Researcher: The target is FliT from Marinobacterium, possibly just one domain of it, and the binder is a nanobody.

Target sequence: MQSLNQLALELLQITQALYDKTQAGELEPITGLQQQRATLVAELDKASRQQWPDEEVAEARKLIAQSRELEKKVLQLLTQKRDELGKEHNQLMRSKKASKAYGQFK

Starting nanobody: QVQLVESGGGLVQAGGSLRLSCVVSGSVSSDYGMGWYRQAPGKQRELVAAIISESIITYVDSVKGRFTISKDNAKKTVYLQMNSLKPEDTADYFCNLVLFGPGRQYVWGQGTQVTVSS

Modelled complex:
């Protein structure tokens, strides 16, 4: 079994990977990373029911808090990227509509 | 296939310094995380330090200010600079890589022994 601190670190690391992919606009791997993150959360919850030294619990709590803050940024960035893609799609559809109309008046 | 090889351990007097290296060989196509761990005799393996991003680094409280983790991407190497060593730092030191592909996979190095004498 992985230690509590190892699981908490991995949660932060996978959340950072989500942030990096989202920032780069690489949205295809996001679903897979989200699923693995959910598995990690479940494992972390299970591990937290065991007794751990106080110092390990304190460190895990810090890592988990950092993960939650980073997750908020991921969600904000995902919303922003999806909004940007929606605007580009709408501009493309307007451009195709205008081009089609223009071609009809030749 | 990915392999990790630690080096740089040894015997040192208290107050001394050592630099551990972890060389990554092979290709990593998945997203991954890396960290340094240590295990003293009769104790559980514990986190020492990890690089989360270029700007986010974590250390266990007992080594803060004394240990520095860094990496050289060109050499595929992660370092742990250990200064002001204490007898309680005596342990086998391991680097770890976690792969975030389908299912989590772990790669551990063989470990490198650090012994700090008083």
């Amino acid at each position: 079994m992985q230690s509590l601190n190892q699981l908490a670190l991995e949660l932060l690391q996978i959340t950072q990977a989500l942030y990096d992919k989202t920032q780069a606009g690489e949205l295809e791997p996001i679903t897979g990373l989200q699923q693995q993150r959910a598995t990690l959360v479940a494992e972390l919850d299970k591990a937290s029911r065991q007794q751990w030294p106080d110092e390990e619990v304190a460190e895990a709590r810090k890592l988990i808090a950092q993960s939650r803050e980073l997750e908020k940024k991921v969600l904000q960035l995902l919303t922003q990227k999806r909004d940007e893609l929606g605007k580009e799609h709408n501009q493309l559809m307007r451009s195709k509509k205008a081009s089609k109309a223009y071609g009809q008046f030749k | 296939q990915v392999q990790l090889v630690e080096s740089g351990g040894g015997l040192v007097q208290a107050g001394g310094s050592l630099r551990l290296s972890c060389v990554v060989s092979g290709s990593v196509s998945s997203d991954y995380g890396m960290g340094w761990y240590r295990q003293a005799p009769g104790k559980q393996r514990e986190l020492v330090a990890a690089i989360i991003s270029e700007s986010i680094i974590t250390y266990v409280d007992s080594v803060k200010g004394r240990f520095t983790i860094s990496k050289d991407n060109a050499k595929k190497t992660v370092y742990l600079q250990m200064n002001s060593l204490k007898p309680e730092d005596t342990a086998d030191y391991f680097c770890n890589l976690v792969l975030f592909g389908p299912g989590r996979q772990y790669v551990w190095g063989q470990g490198t022994q650090v012994t700090v004498s008083s």

Where does it sit?

Modeller: On a mostly helical surface that mixes leucines with glutamines and charged residues. All structures and outcomes here are computed, not measured. Numbering is sequential along each chain, with no antibody scheme. Substitutions are always in the binder, and the partners they touch belong to the target. The reference is the best design so far.

Researcher: In CDR2, S53 rests against the target's Q16. Is the target predicted to be held more firmly with S53→Y?

Modeller: No, less firmly. Tyrosine lies against A17 and D20 instead, while the binder's D31 loses A17 and its M34 loses a backbone hydrogen bond to Q13. The ring may be too bulky here.

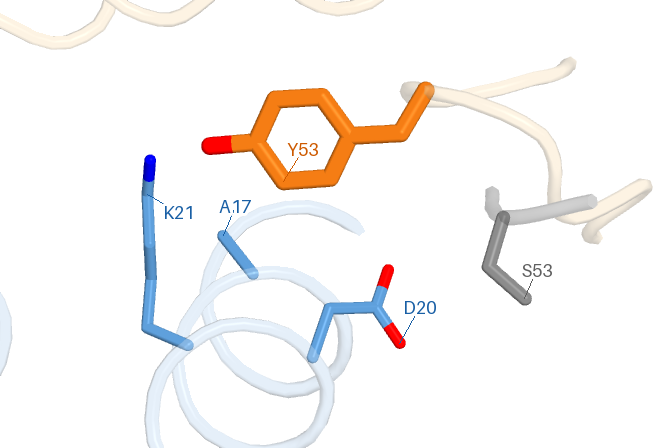
S53→Y near target A17, D20 and K21, with the old binder overlaid on the new pose: old side chain gray, new orange, target residues blue. Throughout, dashed lines are the polar contacts of just the one model drawn; the text follows the consensus of the predictions, so the two can differ.

Researcher: I56 in CDR2 grazes Q16 and Q66. R104 in CDR3 forms salt bridges with E10 and E43 and leans on L40. How would predicted affinity compare with I56→L and R104→Y?

Modeller: Lower than the reference. L56 reaches L12 and Y104 meets Q36, but both salt bridges vanish. Losing the charge is a plausible cause, though this mutant cannot separate the substitutions.

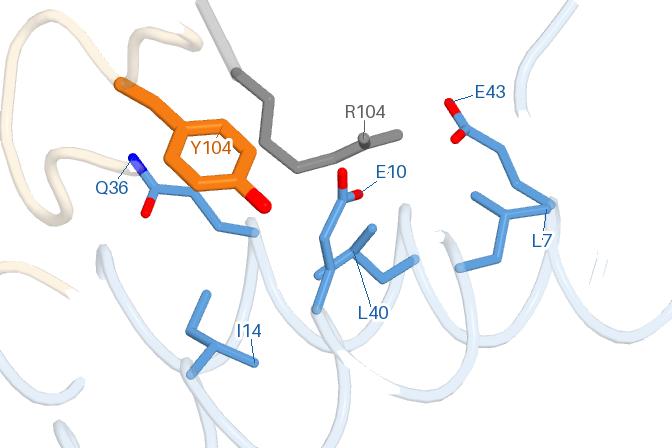
R104→Y among target E10, Q36, L40 and E43.

Researcher: G33 in CDR1 only brushes Q13. Does G33→T weaken modelled binding?

Modeller: Yes, it does. Threonine touches and hydrogen-bonds to Q13, but backbone bonds from M34 to Q13 and from F100 to Q36 disappear. A branched side chain may crowd this spot.

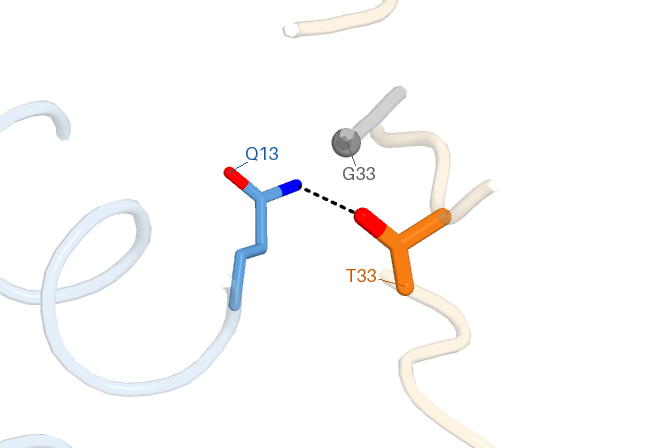
G33→T beside target Q13.

Researcher: F100 in CDR3 covers Q13 and I14, and its backbone bonds to Q36. Does F100→I, with S53→A at the Q16 contact, favour or disfavour predicted binding?

Modeller: The pair disfavours it. Isoleucine keeps only I14, and alanine scarcely reaches Q16 and D20. Both side chains are smaller, so either could leave the surface less well covered.

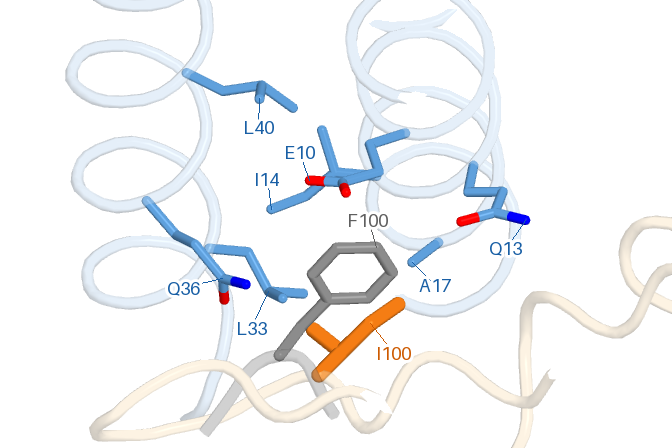
F100→I with target Q13, I14 and Q36.

Researcher: Y106 in CDR3 lies against Q2 and E10 and hydrogen-bonds to E10. Would Y106→F give a firmer predicted hold?

Modeller: No, a looser one. The ring still meets E10, but the hydrogen bond and Q2 contact go, as does D31's salt bridge to K21. The E10 carboxylate probably prefers a hydrogen-bond donor here.

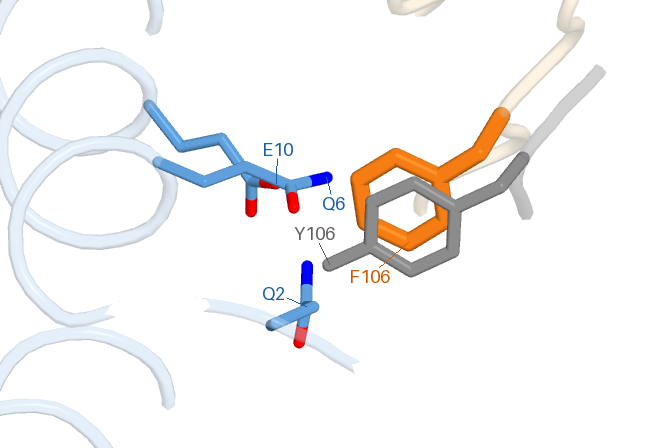
Y106→F with target Q2, Q6 and E10.

Researcher: I52 in CDR2 sits on L12 and Q16. Imagine I52→F together with F100→N, replacing the ring over Q13 and I14. What affinity is expected?

Modeller: Far lower, and no reliable pose emerges to explain it. Extra bulk at 52, lost hydrophobic surface at 100, or both could be responsible.

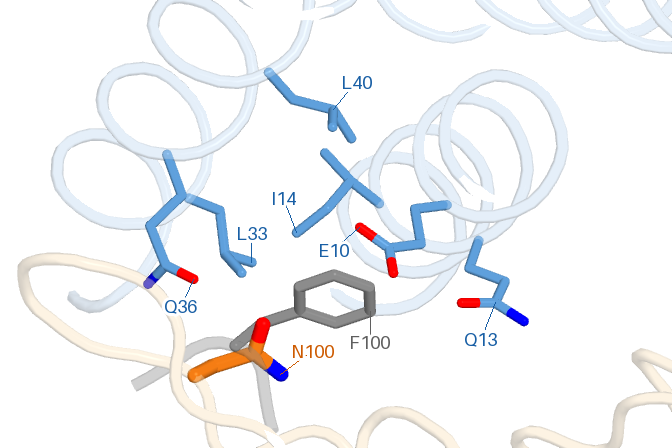
F100→N with target Q13, I14 and Q36.

Researcher: V98 in CDR3 contacts E10. Does V98→I weaken predicted binding?

Modeller: No, it looks unaffected. Isoleucine adds L9 and Q13, so an extra carbon seems to fit. D31's contacts and the M34 bond to Q13 drop out here too, so their loss alone probably doesn't explain the earlier declines.

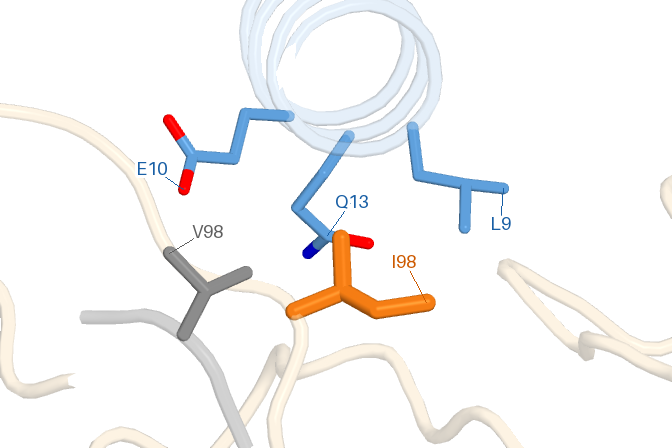
V98→I with target L9, E10 and Q13, the old binder overlaid on the new pose.

Researcher: T58 in CDR2 touches L63, and the backbone of G101 in CDR3 bonds to Q36. How do T58→S and G101→D affect modelled binding?

Modeller: They strongly disfavour it. The nanobody adopts a different pose, with S58 against A38 and D101 in a salt bridge with R61. Perhaps the original fit needs glycine's flexibility or threonine's methyl group, but neither is isolated.

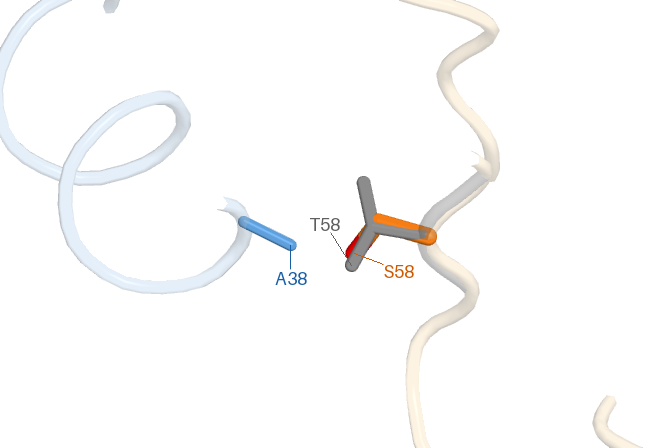
T58→S near target A38, the old binder overlaid on the new pose.

Researcher: Is the predicted hold firmer with V98→I, beside E10, combined with F100→Y, over Q13 and I14?

Modeller: No, about as firm. I98 again adds L9 and Q13, Y100 extends to A17 and L33, and both backbones bond to Q13, while D31 and M34 lose their contacts. Since V98→I alone is neutral, tyrosine seems an acceptable replacement for phenylalanine.

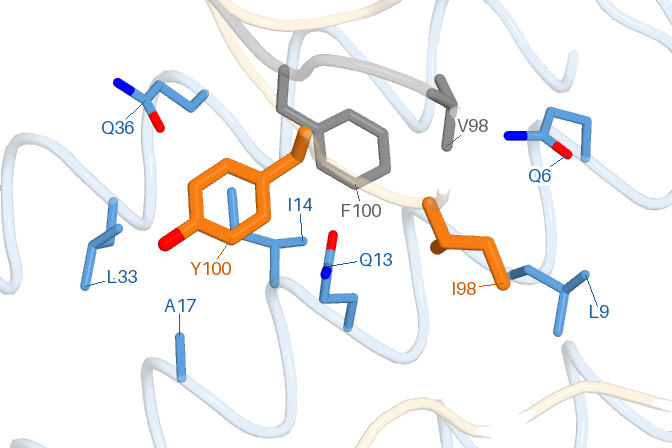
F100→Y and V98→I with target L9, Q13, I14, A17 and L33, the old binder overlaid on the new pose.

Researcher: I51 in CDR2 makes only glancing contact with Q13. How would computed affinity compare with I51→L?

Modeller: Higher, and this mutant becomes the reference. L51 gains a backbone hydrogen bond to Q13. Leucine's side chain cannot form that bond, so moving the branch point away from the backbone may let the chain settle more favourably.

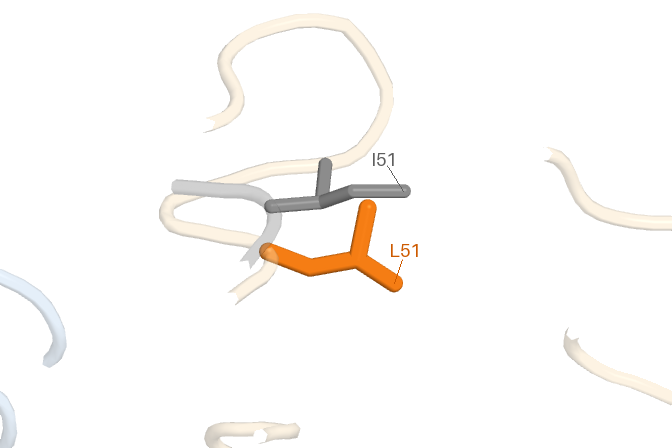
I51→L, with no target residue close enough to be drawn.

Researcher: With L51 carried forward, I56 just brushes Q16. Does I56→P weaken predicted binding?

Modeller: Yes. Proline has no lasting contact with the target. So small a loss explains little, but proline also restricts the backbone and removes its amide hydrogen, which may distort CDR2.

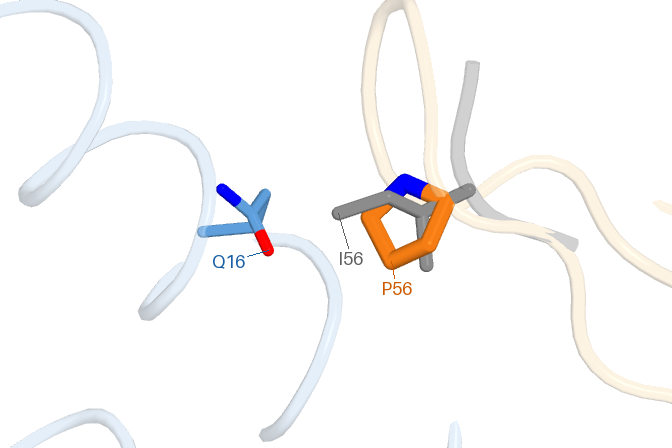
I56→P near target Q16.

Researcher: D31 in CDR1 touches A17 and forms a salt bridge with K21. Does D31→S favour or disfavour modelled binding?

Modeller: It does neither. Serine merely skims A17, K21 and L33. The salt bridge appears dispensable, perhaps because water solvates those charges about as well as they satisfy each other.

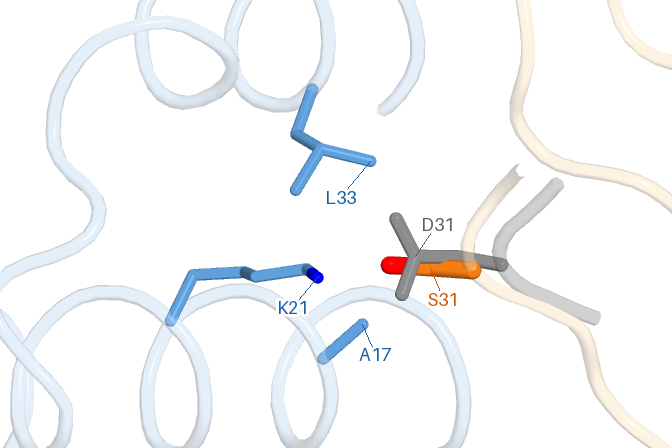
D31→S with target A17, K21 and L33.

Researcher: I52 rests on L12 and Q16, with I56 just reaching Q16. Is a firmer hold expected from I52→L plus I56→V?

Modeller: No, a less firm one. L52 trades L12 for A17, and V56 makes no consistent contact. Leaving the hydrophobic L12 less covered may be the cost, though either substitution could contribute.

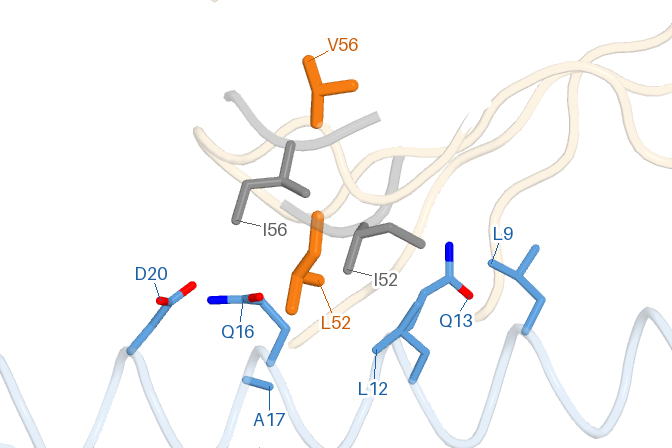
I52→L and I56→V with target L12, Q16 and A17.

Researcher: Imagine Y106→T, removing the ring that meets Q2 and E10 and the hydroxyl it carries. How does predicted affinity compare?

Modeller: It is roughly unchanged. Threonine's own hydroxyl bonds to E10, and the binder's R104 picks up a hydrogen bond to Q2. Taken with the phenylalanine mutant, this suggests the donor matters more than the ring.

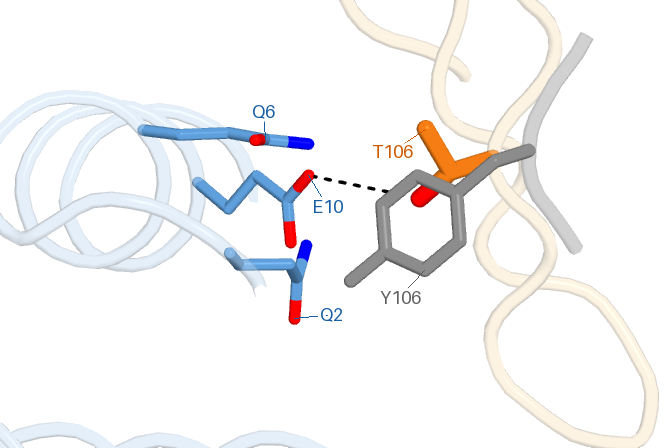
Y106→T with target Q2, Q6 and E10.

Researcher: G103 in CDR3 hardly reaches Q36, and the reference still has Y106 against Q2 and E10. Do G103→K and Y106→N weaken computed binding?

Modeller: No, they strengthen it, and both join L51 in the reference. N106 hydrogen-bonds to Q6 and E10, and R104 gains Q2, although F100 loses its backbone bond to Q36. K103 still only grazes Q36. The amide suits these polar partners, but lysine could help through its charge near an acidic patch, so the credit cannot be divided.

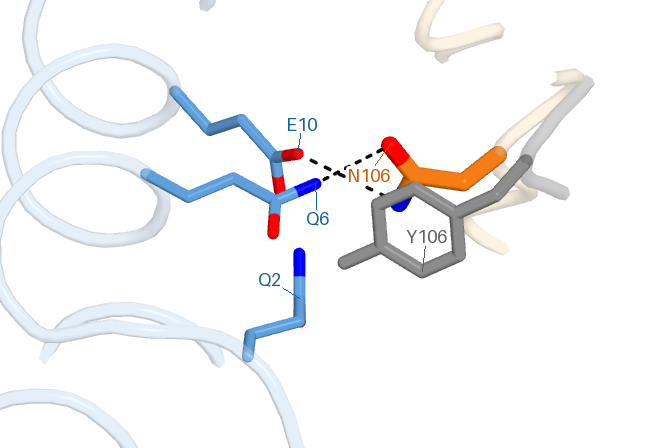
Y106→N with target Q2, Q6 and E10.

Researcher: R104 now bonds to Q2, pairs with E10 and E43, and leans on L40. Does R104→F favour or disfavour predicted binding?

Modeller: It strongly disfavours it. Phenylalanine lies against E10 and L40 but offers neither salt bridge nor the Q2 bond, and N106 loses Q6. As with the earlier tyrosine, a neutral ring seems a poor replacement for a positive charge between two glutamates.

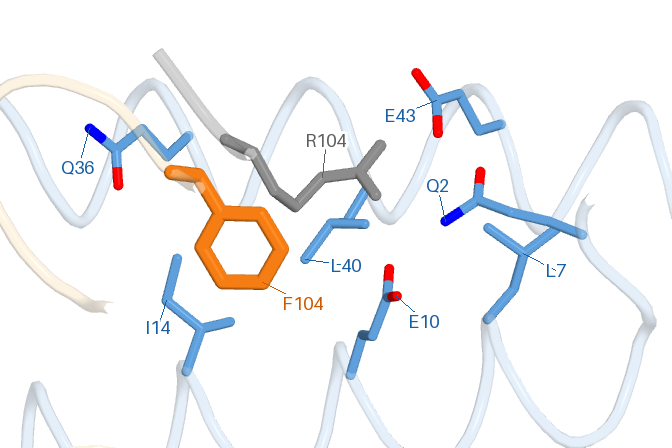
R104→F among target Q2, E10, L40 and E43.

Researcher: Which design comes out best overall?

Modeller: The one carrying I51→L, G103→K and Y106→N. It is predicted to bind far better than the start, with a confidently modelled interface.

Final nanobody: QVQLVESGGGLVQAGGSLRLSCVVSGSVSSDYGMGWYRQAPGKQRELVAALISESIITYVDSVKGRFTISKDNAKKTVYLQMNSLKPEDTADYFCNLVLFGPKRQNVWGQGTQVTVSS

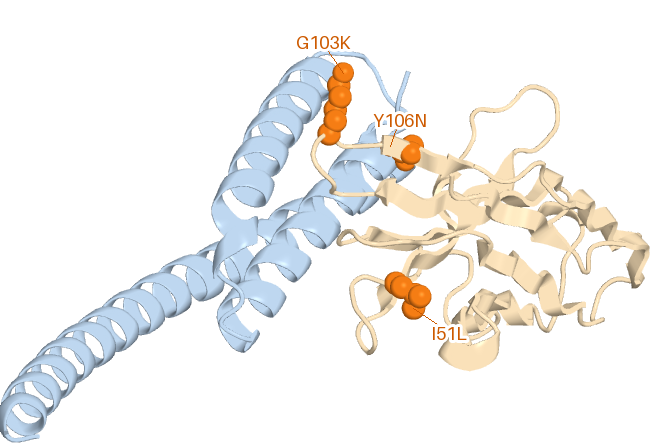
The final complex, target pale blue and binder pale orange, with side chains that differ from the start as orange spheres.

Researcher: What does this target want from a binder?

Modeller: The predictions favour arginine at binder position 104, spanning the target's E10 and E43, and a hydrogen-bond donor at 106 facing E10, with asparagine alongside K103 faring best. They favour leucine at 51, where the backbone meets Q13. Mutants with paired substitutions also suggest keeping an aromatic ring at 100 over Q13 and I14, and isoleucine at 52 over L12 and Q16. The framework's Y37, L47 and W108 cover the target's Q6 and L9, but are untested.

Position 98 accepts valine or isoleucine, and 31 can give up its charge. The predictions argue against neutral rings at 104, phenylalanine at 106, threonine at 33, tyrosine at 53, proline at 56, and the pairs F52 with N100 and S58 with D101. Extra contacts alone do not ensure better predicted binding.